Target, divalent-cation tolerance protein CutA: MNKNHHLAVYCTCPDENTAEGMAQTLVEEGLSACINIVPTVKSVYRWQGKTEAAAESLMIIKIAISNYEKIEQRIVELHPYELPEVIGVPIIAGLEPYLAWLTQPEKES

Starting nanobody, numbered sequentially along the chain: QVQLVESGGGLVQTGGSLRLSCAASGRTFSIFEMGWFRQAPGKEREFVSSIIVKVGVTFYANSVKGRFTISRDNAKNTVYLQMNSLKAEDTAVYYCAAPEKRKGPHRGGELWDYWGQGTQVTVSS

The two are predicted to dock like this:
């Protein structure tokens, strides 16, 4: 059990330009210390009664849990979808100095 | 139904500046974002810059960061692209574009729903 509770927040974007722009904004605004971008994922989903597939990009957004509400709201403001995928996955364990850095990245630089 | 009209293109020397404008009309309340793309002869159209109109957050292609600035005038439904320190490689037709906000990952058509006719920018030495 980590002391500060951290999340990996998953958010898909329609393309890599969107993912890069959103990731850069979220990091610059201090909402996340680090965001990984998977440039291409294949999304399979139900849409209007049919199963569809599409290529998307995936952001993996590492945060302290205390930032979740702020980052969710900001993603909604920046995201081109009305119903964006924004889901938090708990980080149960990690390298302690890295987890500390996620919480206070300005202090570690 | 949104119409986009670019202006401000022209001929300019290397190191010079130019300001492009894109005025939106029609059902502009549905516009989430406005942006600029460019296409040089024989090349694919590439993203240049965009701005999310409600919140003013800007995005830039790496090739133009620090040289180009996008801005907006929401009262006029207009965005501007200030292009400084122009290089020969910036020569292209510049297009204004706007997507509508979508409900989810629908995969019909282009991501950018509306396009202008384009304005030529030529950078000469």
């Amino acid at each position: 059990m980590n002391k500060n509770h951290h999340l990996a927040v998953y958010c898909t974007c329609p393309d890599e330009n969107t993912a890069e722009g959103m990731a850069q904004t979220l990091v610059e605004e201090g909402l996340s210390a680090c965001i990984n971008i998977v440039p291409t994922v294949k999304s399979v989903y139900r849409w209007q009664g049919k199963t569809e597939a599409a290529a998307e990009s995936l952001m993996i957004i590492k945060i302290a849990i205390s930032n979740y509400e702020k980052i969710e709201q900001r993603i909604v403001e920046l995201h081109p979808y009305e119903l964006p995928e924004v889901i938090g996955v708990p980080i149960i364990a990690g390298l302690e100095p890295y987890l500390a850095w996620l919480t206070q990245p300005e202090k570690e630089s | 139904q949104v119409q986009l009209v670019e202006s401000g293109g022209g001929l300019v020397q290397t190191g010079g500046s130019l300001r492009l404008s894109c005025a939106a009309s029609g059902r502009t309340f549905s516009i989430f974002e406005m942006g600029w793309f460019r296409q040089a002869p024989g090349k694919e159209r590439e993203f240049v810059s965009s701005i999310i109109v409600k919140v003013g957050v800007t995005f830039y292609a790496n090739s133009v960061k620090g040289r180009f600035t996008i801005s907006r005038d929401n009262a006029k439904n207009t965005v501007y692209l200030q292009m400084n320190s122009l290089k020969a490689e910036d020569t292209a037709v510049y297009y204004c574009a706007a997507p509508e906000k979508r409900k989810g990952p629908h995969r019909g058509g282009e991501l950018w729903d509306y396009w202008g006719q384009g304005t030529q920018v030529t950078v000469s030495s």

All structures and outcomes were computed rather than measured, with each effect judged by comparing predicted interfaces.

## Candidate 1: Val57Ala and Pro105Val

Val57Ala with Pro105Val scored below the starting design, which remained the reference. In the binder, Val57 of CDR2 had packed against target Thr25 and Leu78. Pro105 of CDR3 had rested on target Tyr45 and Tyr81, with its backbone hydrogen-bonded to Tyr45. The candidate had no reliable pose, so lost packing and a looser loop were both possible causes.

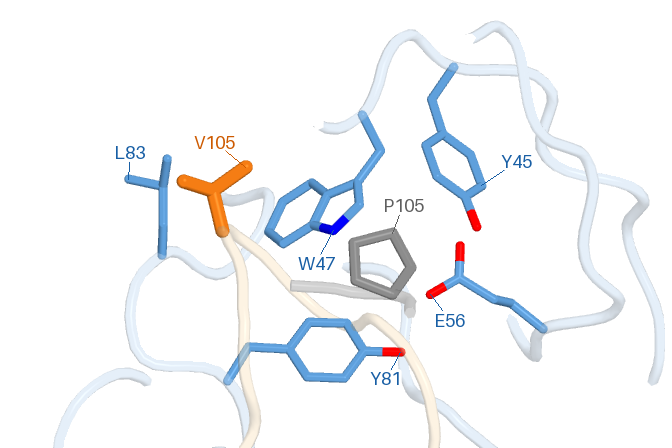
Pro105Val overlaid on the earlier pose, with the old side chain gray, the new one orange and target residues, including Tyr45 and Tyr81, blue. The close-ups each come from a single predicted structure, whose polar contacts are dashed; the text goes by what most predictions agree on, which may be fewer bonds.

## Candidate 2: Val57Tyr

Val57Tyr came out far behind in the prediction. It put a large aromatic ring where a compact side chain had met the helical target residues Thr25 and Leu78. Crowding was a plausible cause, although the binder could not be placed with enough certainty to show it.

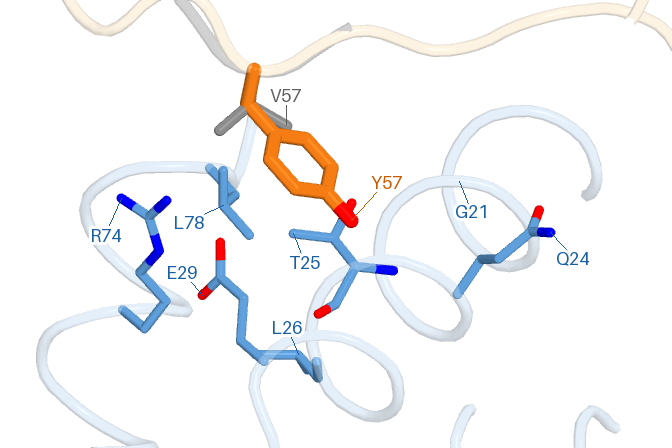
Val57Tyr overlaid on the earlier pose, near target Thr25, Arg74 and Leu78.

## Candidate 3: His106Tyr and Arg107Pro

Together, His106Tyr and Arg107Pro were predicted to impair binding severely. These CDR3 residues had only grazed the target, His106 near Tyr45, Trp47 and Glu52, and Arg107 near Tyr45, Glu56 and Tyr81, among others. Such light contacts did not explain the loss, and no dependable pose emerged. Proline may have restricted the loop, but the changes could not be separated.

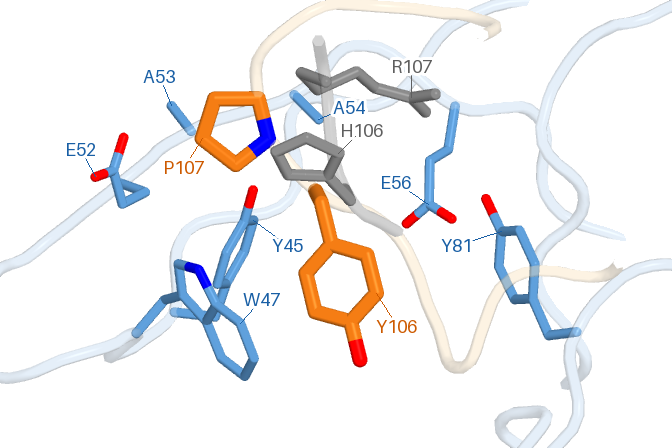
His106Tyr and Arg107Pro with target Tyr45, Trp47, Glu52, Glu56 and Tyr81.

## Candidate 4: Leu111Ile

Leu111Ile scored far below the reference. The CDR3 leucine had packed against target Pro14, and the candidate's pose was uncertain. Isoleucine keeps the size and hydrophobicity of leucine but branches closer to the backbone, which this version of the loop may have accommodated poorly.

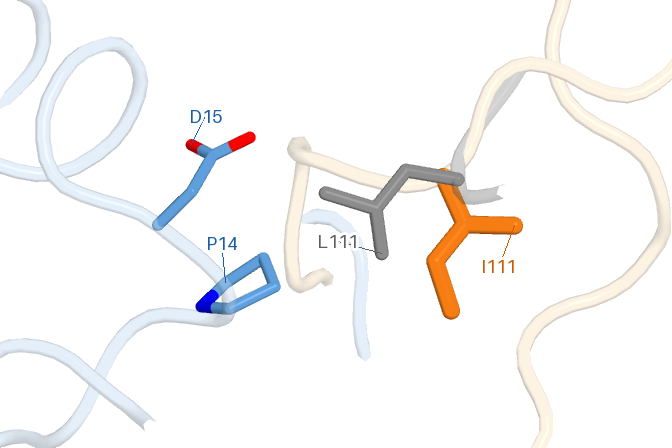
Leu111Ile overlaid on the earlier pose, beside target Pro14 and Asp15.

## Candidate 5: Ile52Phe and Lys103Ser

The combination of Ile52Phe and Lys103Ser fell far behind in the prediction. Binder Ile52 had lain against target Leu78, while binder Lys103 had packed on target Trp47 and shared a backbone hydrogen bond with Leu83. Extra bulk in CDR2 or the shorter side chain in CDR3 could have been responsible, and there was no trustworthy pose to examine.

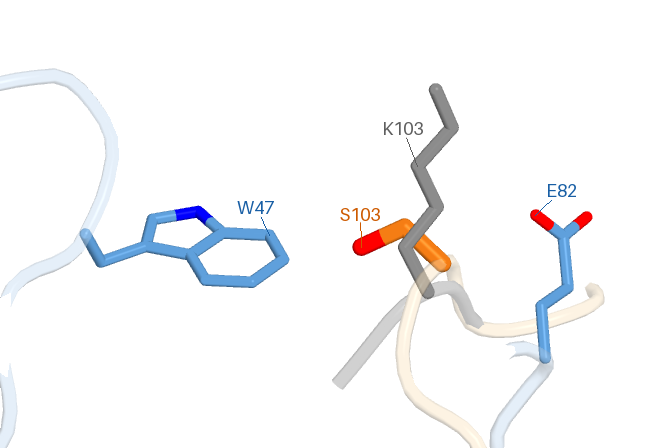
Lys103Ser overlaid on the earlier pose, with target Trp47 and Glu82.

## Candidate 6: Thr58Ala and Lys103Pro

Thr58Ala with Lys103Pro was predicted to improve binding greatly, and both were carried into the new reference. Binder position 58 made no consistent target contact before or after. Pro103 gave up the lysine's packing on target Trp47 and its backbone bond to Leu83, and only brushed Trp47 and Glu82.

The gains lay elsewhere in CDR3: His106 formed a hydrogen bond to target Glu85, and Leu111 packed against target Pro80. Proline limits backbone motion and may have favored a loop shape that seated these residues better, though a contribution from Ala58 could not be excluded.

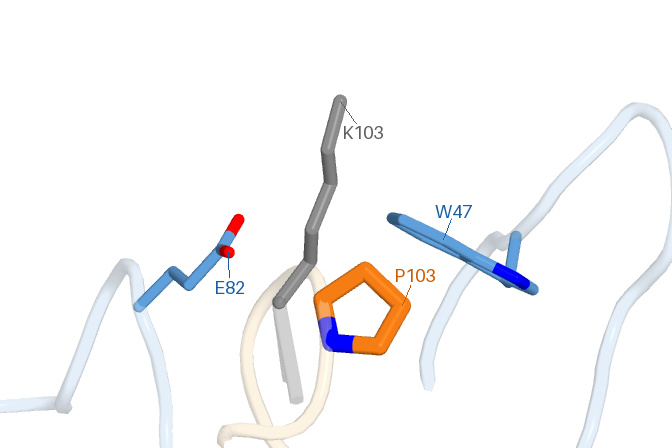
Lys103Pro beside target Trp47 and Glu82.

## Candidate 7: Phe59Tyr and Arg107Lys

With Phe59Tyr and Arg107Lys, the binder scored far below the new reference. Its Phe59 had packed on target Gly21, whereas Tyr59 hydrogen-bonded to Asp15 and Thr18. Binder Arg107 had packed against target Trp47 and Tyr81 and formed a salt bridge with Glu52. Lys107 lacked that bridge and lay against target Ala54 and Glu56, with hydrogen bonds to Pro14, Tyr45, Glu56 and Tyr81.

The pose shifted, taking binder Phe32 off target Leu78 and His79, and binder Ile52 off Leu78. The new polar contacts apparently did not make up for those lost.

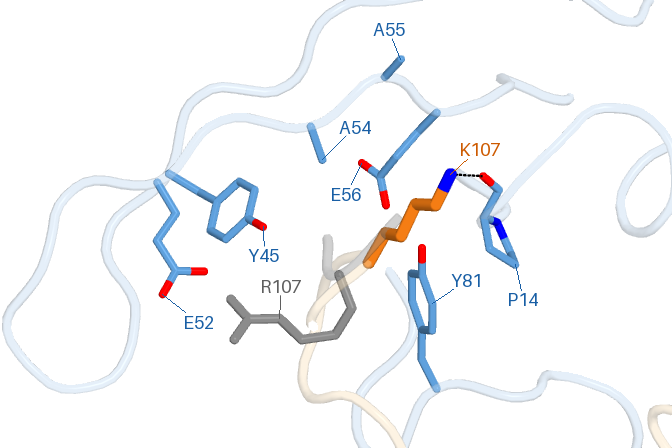
Arg107Lys among target Pro14, Tyr45, Glu52, Glu56 and Tyr81.

## Candidate 8: His106Tyr

On its own, His106Tyr came out far behind in the prediction. In this reference, binder His106 nestled among target Thr12, Ser43, Tyr45, Glu56 and Glu85, hydrogen-bonding to the glutamates. Tyrosine gave no reliable pose. Its larger ring probably could not reproduce histidine's bonding geometry in that space.

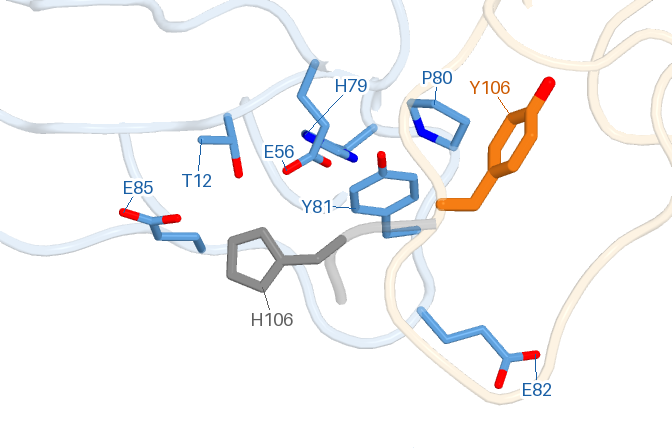
His106Tyr overlaid on the earlier pose, near target Thr12, Glu56 and Glu85.

## Candidate 9: Gly108Arg and Leu111Val

Gly108Arg and Leu111Val together were predicted to impair binding sharply. The backbone of binder Gly108 had hydrogen-bonded to target Tyr81, and binder Leu111 had rested on target Pro80. Arginine may have crowded a close backbone approach, or valine may have lacked reach. With the pose unresolved, neither change could be singled out.

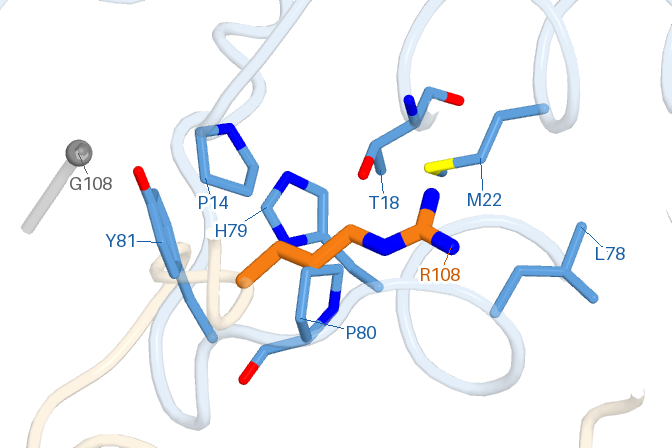
Gly108Arg overlaid on the earlier pose, with target Pro14, Pro80 and Tyr81.

## Candidate 10: Lys101Ile

Lys101Ile scored far below the reference. The CDR3 lysine had hydrogen-bonded to the target backbone at Val76 and His79 while packing along Pro80 and Glu82. An isoleucine side chain is shorter and cannot donate hydrogen bonds to carbonyls, which may explain why no convincing pose remained.

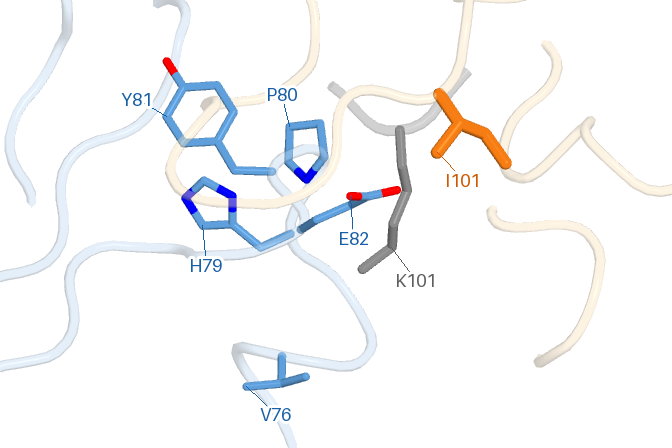
Lys101Ile overlaid on the earlier pose, near target Val76, His79, Pro80 and Glu82.

## Candidate 11: Glu33Met

Glu33Met came out ahead in the prediction and joined the reference. The CDR1 glutamate had made no steady contact, whereas methionine packed against target Pro80, whose nonpolar ring plausibly suited an uncharged neighbor.

In CDR3, Arg102 gained a hydrogen bond to the backbone of target His79, and Pro103 gained packing on Tyr81 and a backbone bond with Glu82. Binder Phe32 lost its packing on target Leu78 and His79, as did Ile52 on Leu78, so the benefit appeared to be a net result of several adjustments.

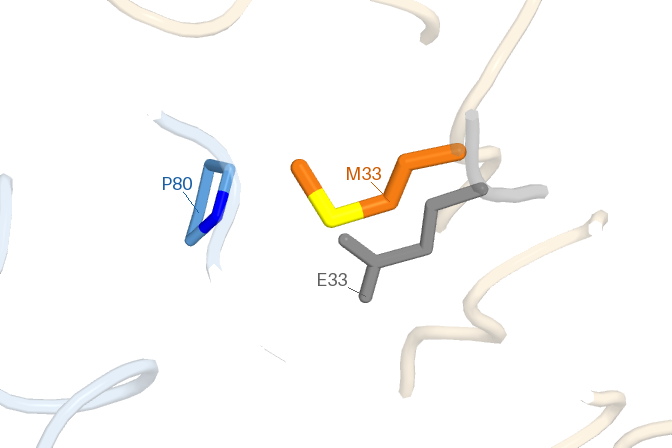
Glu33Met beside target Pro80.

## Candidate 12: Leu111Ile

Leu111Ile scored about level with the reference and was not kept. Isoleucine retained the contact with target Pro80 and added Pro14. Binder Phe59 also reached target Thr18, and the backbones of binder Arg107 and Gly109 bonded to target Tyr81 and Pro14, respectively. The added contacts brought no clear benefit. Because the same change had been costly in the starting design, its effect seemed to depend on the surrounding sequence.

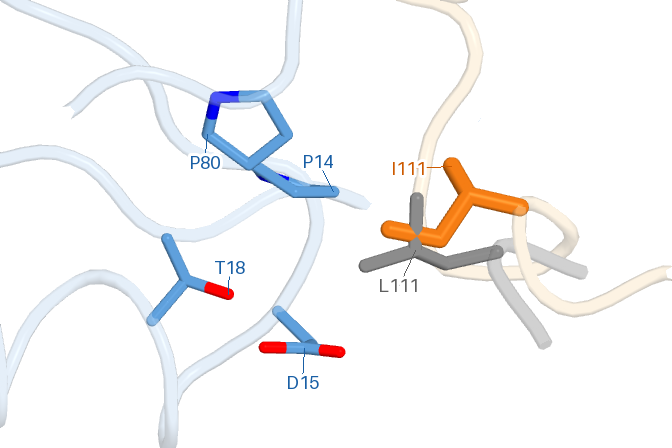
Leu111Ile with target Pro14, Asp15, Thr18 and Pro80.

## Candidate 13: Val57Ala

Val57Ala alone was predicted to impair binding greatly. Valine had packed against target Leu78, which alanine scarcely reached. Binder Arg107 gained a backbone bond to target Tyr81 but lost its packing on Tyr45 and Trp47 and its salt bridge with Glu52. Taken with Val57Tyr, this suggested that the site suited a medium-sized hydrophobic side chain.

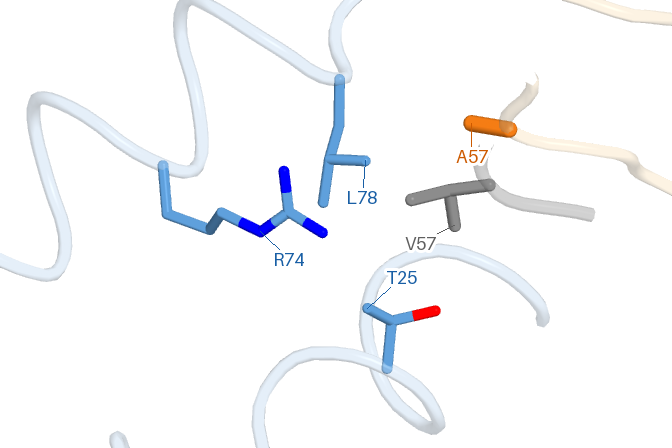
Val57Ala near target Thr25, Arg74 and Leu78.

## Candidate 14: Phe59Ile

The prediction put Phe59Ile far behind the reference. The CDR2 phenylalanine had covered Gly21 and Met22 on a target helix, while isoleucine met Thr18 and Gly21. Binder Lys65 lost its hydrogen bond to target Gln24, although Arg102 gained packing on target Tyr81. Glycine leaves a shallow patch on a helix, which a flat ring probably covered better than a branched chain.

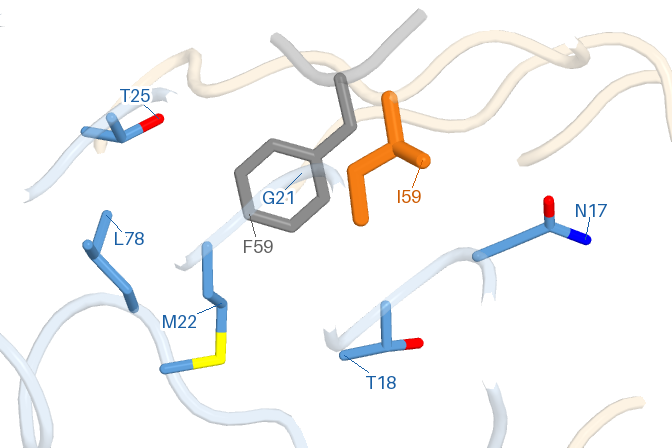
Phe59Ile with target Thr18, Gly21 and Met22.

## Candidate 15: His106Tyr

In the reference carrying Met33, His106Tyr again scored far lower. Histidine had hydrogen-bonded to target Thr12 and Glu56 and packed against Tyr45, Glu56 and Glu85. Tyrosine instead lay against Trp47.

Binder Lys101 and Arg102 gained contacts with target Glu82, and Pro103 traded target Tyr81 for Trp47, but binder Met33 came off Pro80. The result supported the inference that this polar pocket could not readily hold tyrosine.

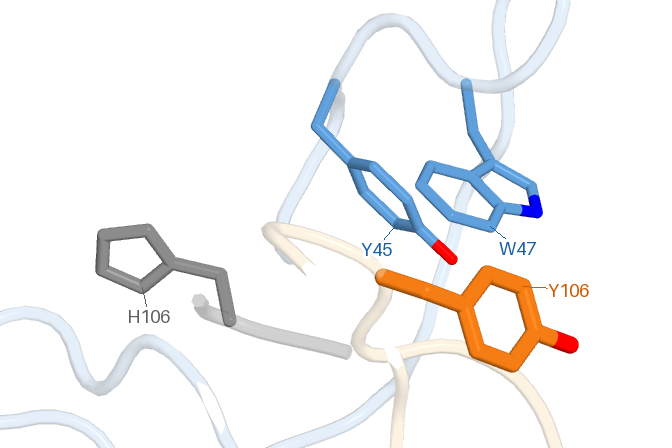
His106Tyr with target Tyr45 and Trp47, the old binder overlaid on the new pose.

## Candidate 16: Pro99Ala

Pro99Ala scored above the reference and was kept. Neither residue at this CDR3 position made a steady target contact, so the effect was probably indirect, perhaps through a less constrained loop base. Binder Phe32 regained target Leu78 and His79, and binder Ile52 regained Leu78. In exchange, binder Met33 lost its packing on target Pro80, and binder Lys65 and Arg102 lost their respective hydrogen bonds to Gln24 and His79.

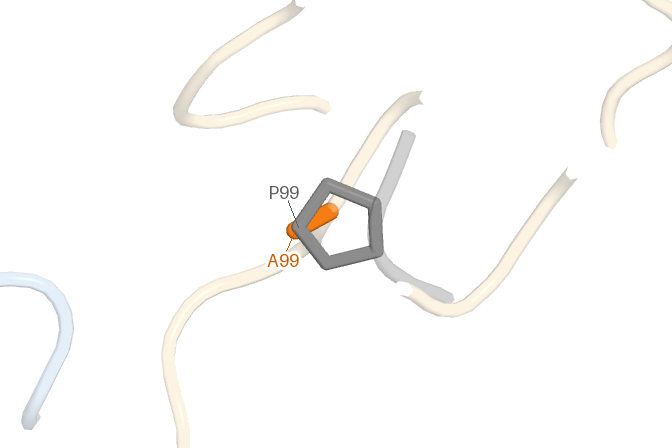
Pro99Ala, with no target residue close enough to be drawn.

## The resulting design

The best design carried Glu33Met, Thr58Ala, Pro99Ala and Lys103Pro. It scored far above the start, with a confidently predicted interface.

Final sequence: QVQLVESGGGLVQTGGSLRLSCAASGRTFSIFMMGWFRQAPGKEREFVSSIIVKVGVAFYANSVKGRFTISRDNAKNTVYLQMNSLKAEDTAVYYCAAAEKRPGPHRGGELWDYWGQGTQVTVSS

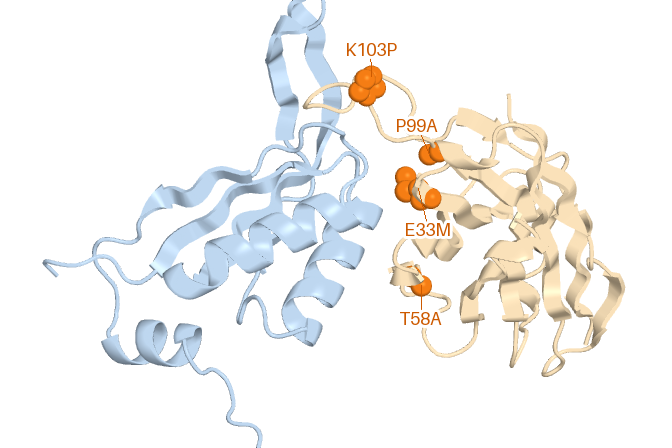
The final complex, with the target pale blue, the binder pale orange and side chains that differ from the start as orange spheres.

The predictions favored hydrophobic cover over the target's helices. Binder Phe32, Ile52 and Val57 gathered around target Leu78, binder Phe59 lay across Thr18, Gly21 and Met22, and framework Phe47 met Asn17. A medium-sized side chain suited position 57, and a nonpolar aromatic ring suited 59.

In CDR3, they favored a long hydrogen-bond donor at 101 for the backbone of target Val76, and histidine at 106 against target Tyr45 and Glu56. The backbones of binder Arg102, Arg107 and Gly108 added hydrogen bonds, while Pro105 packed on target Trp47 and Leu83, and Leu111 on target Pro14 and Pro80.

They disfavored shrinking or greatly enlarging binder residue 57, isoleucine at 59 or 101, and tyrosine at 106. Replacements at 52, 105, 107 and 108 also fell behind, but were tested only in pairs. None of the retained changes was a main contact in the final interface, so the predictions favored preserving the contact residues and adjusting the neighbors that probably positioned them.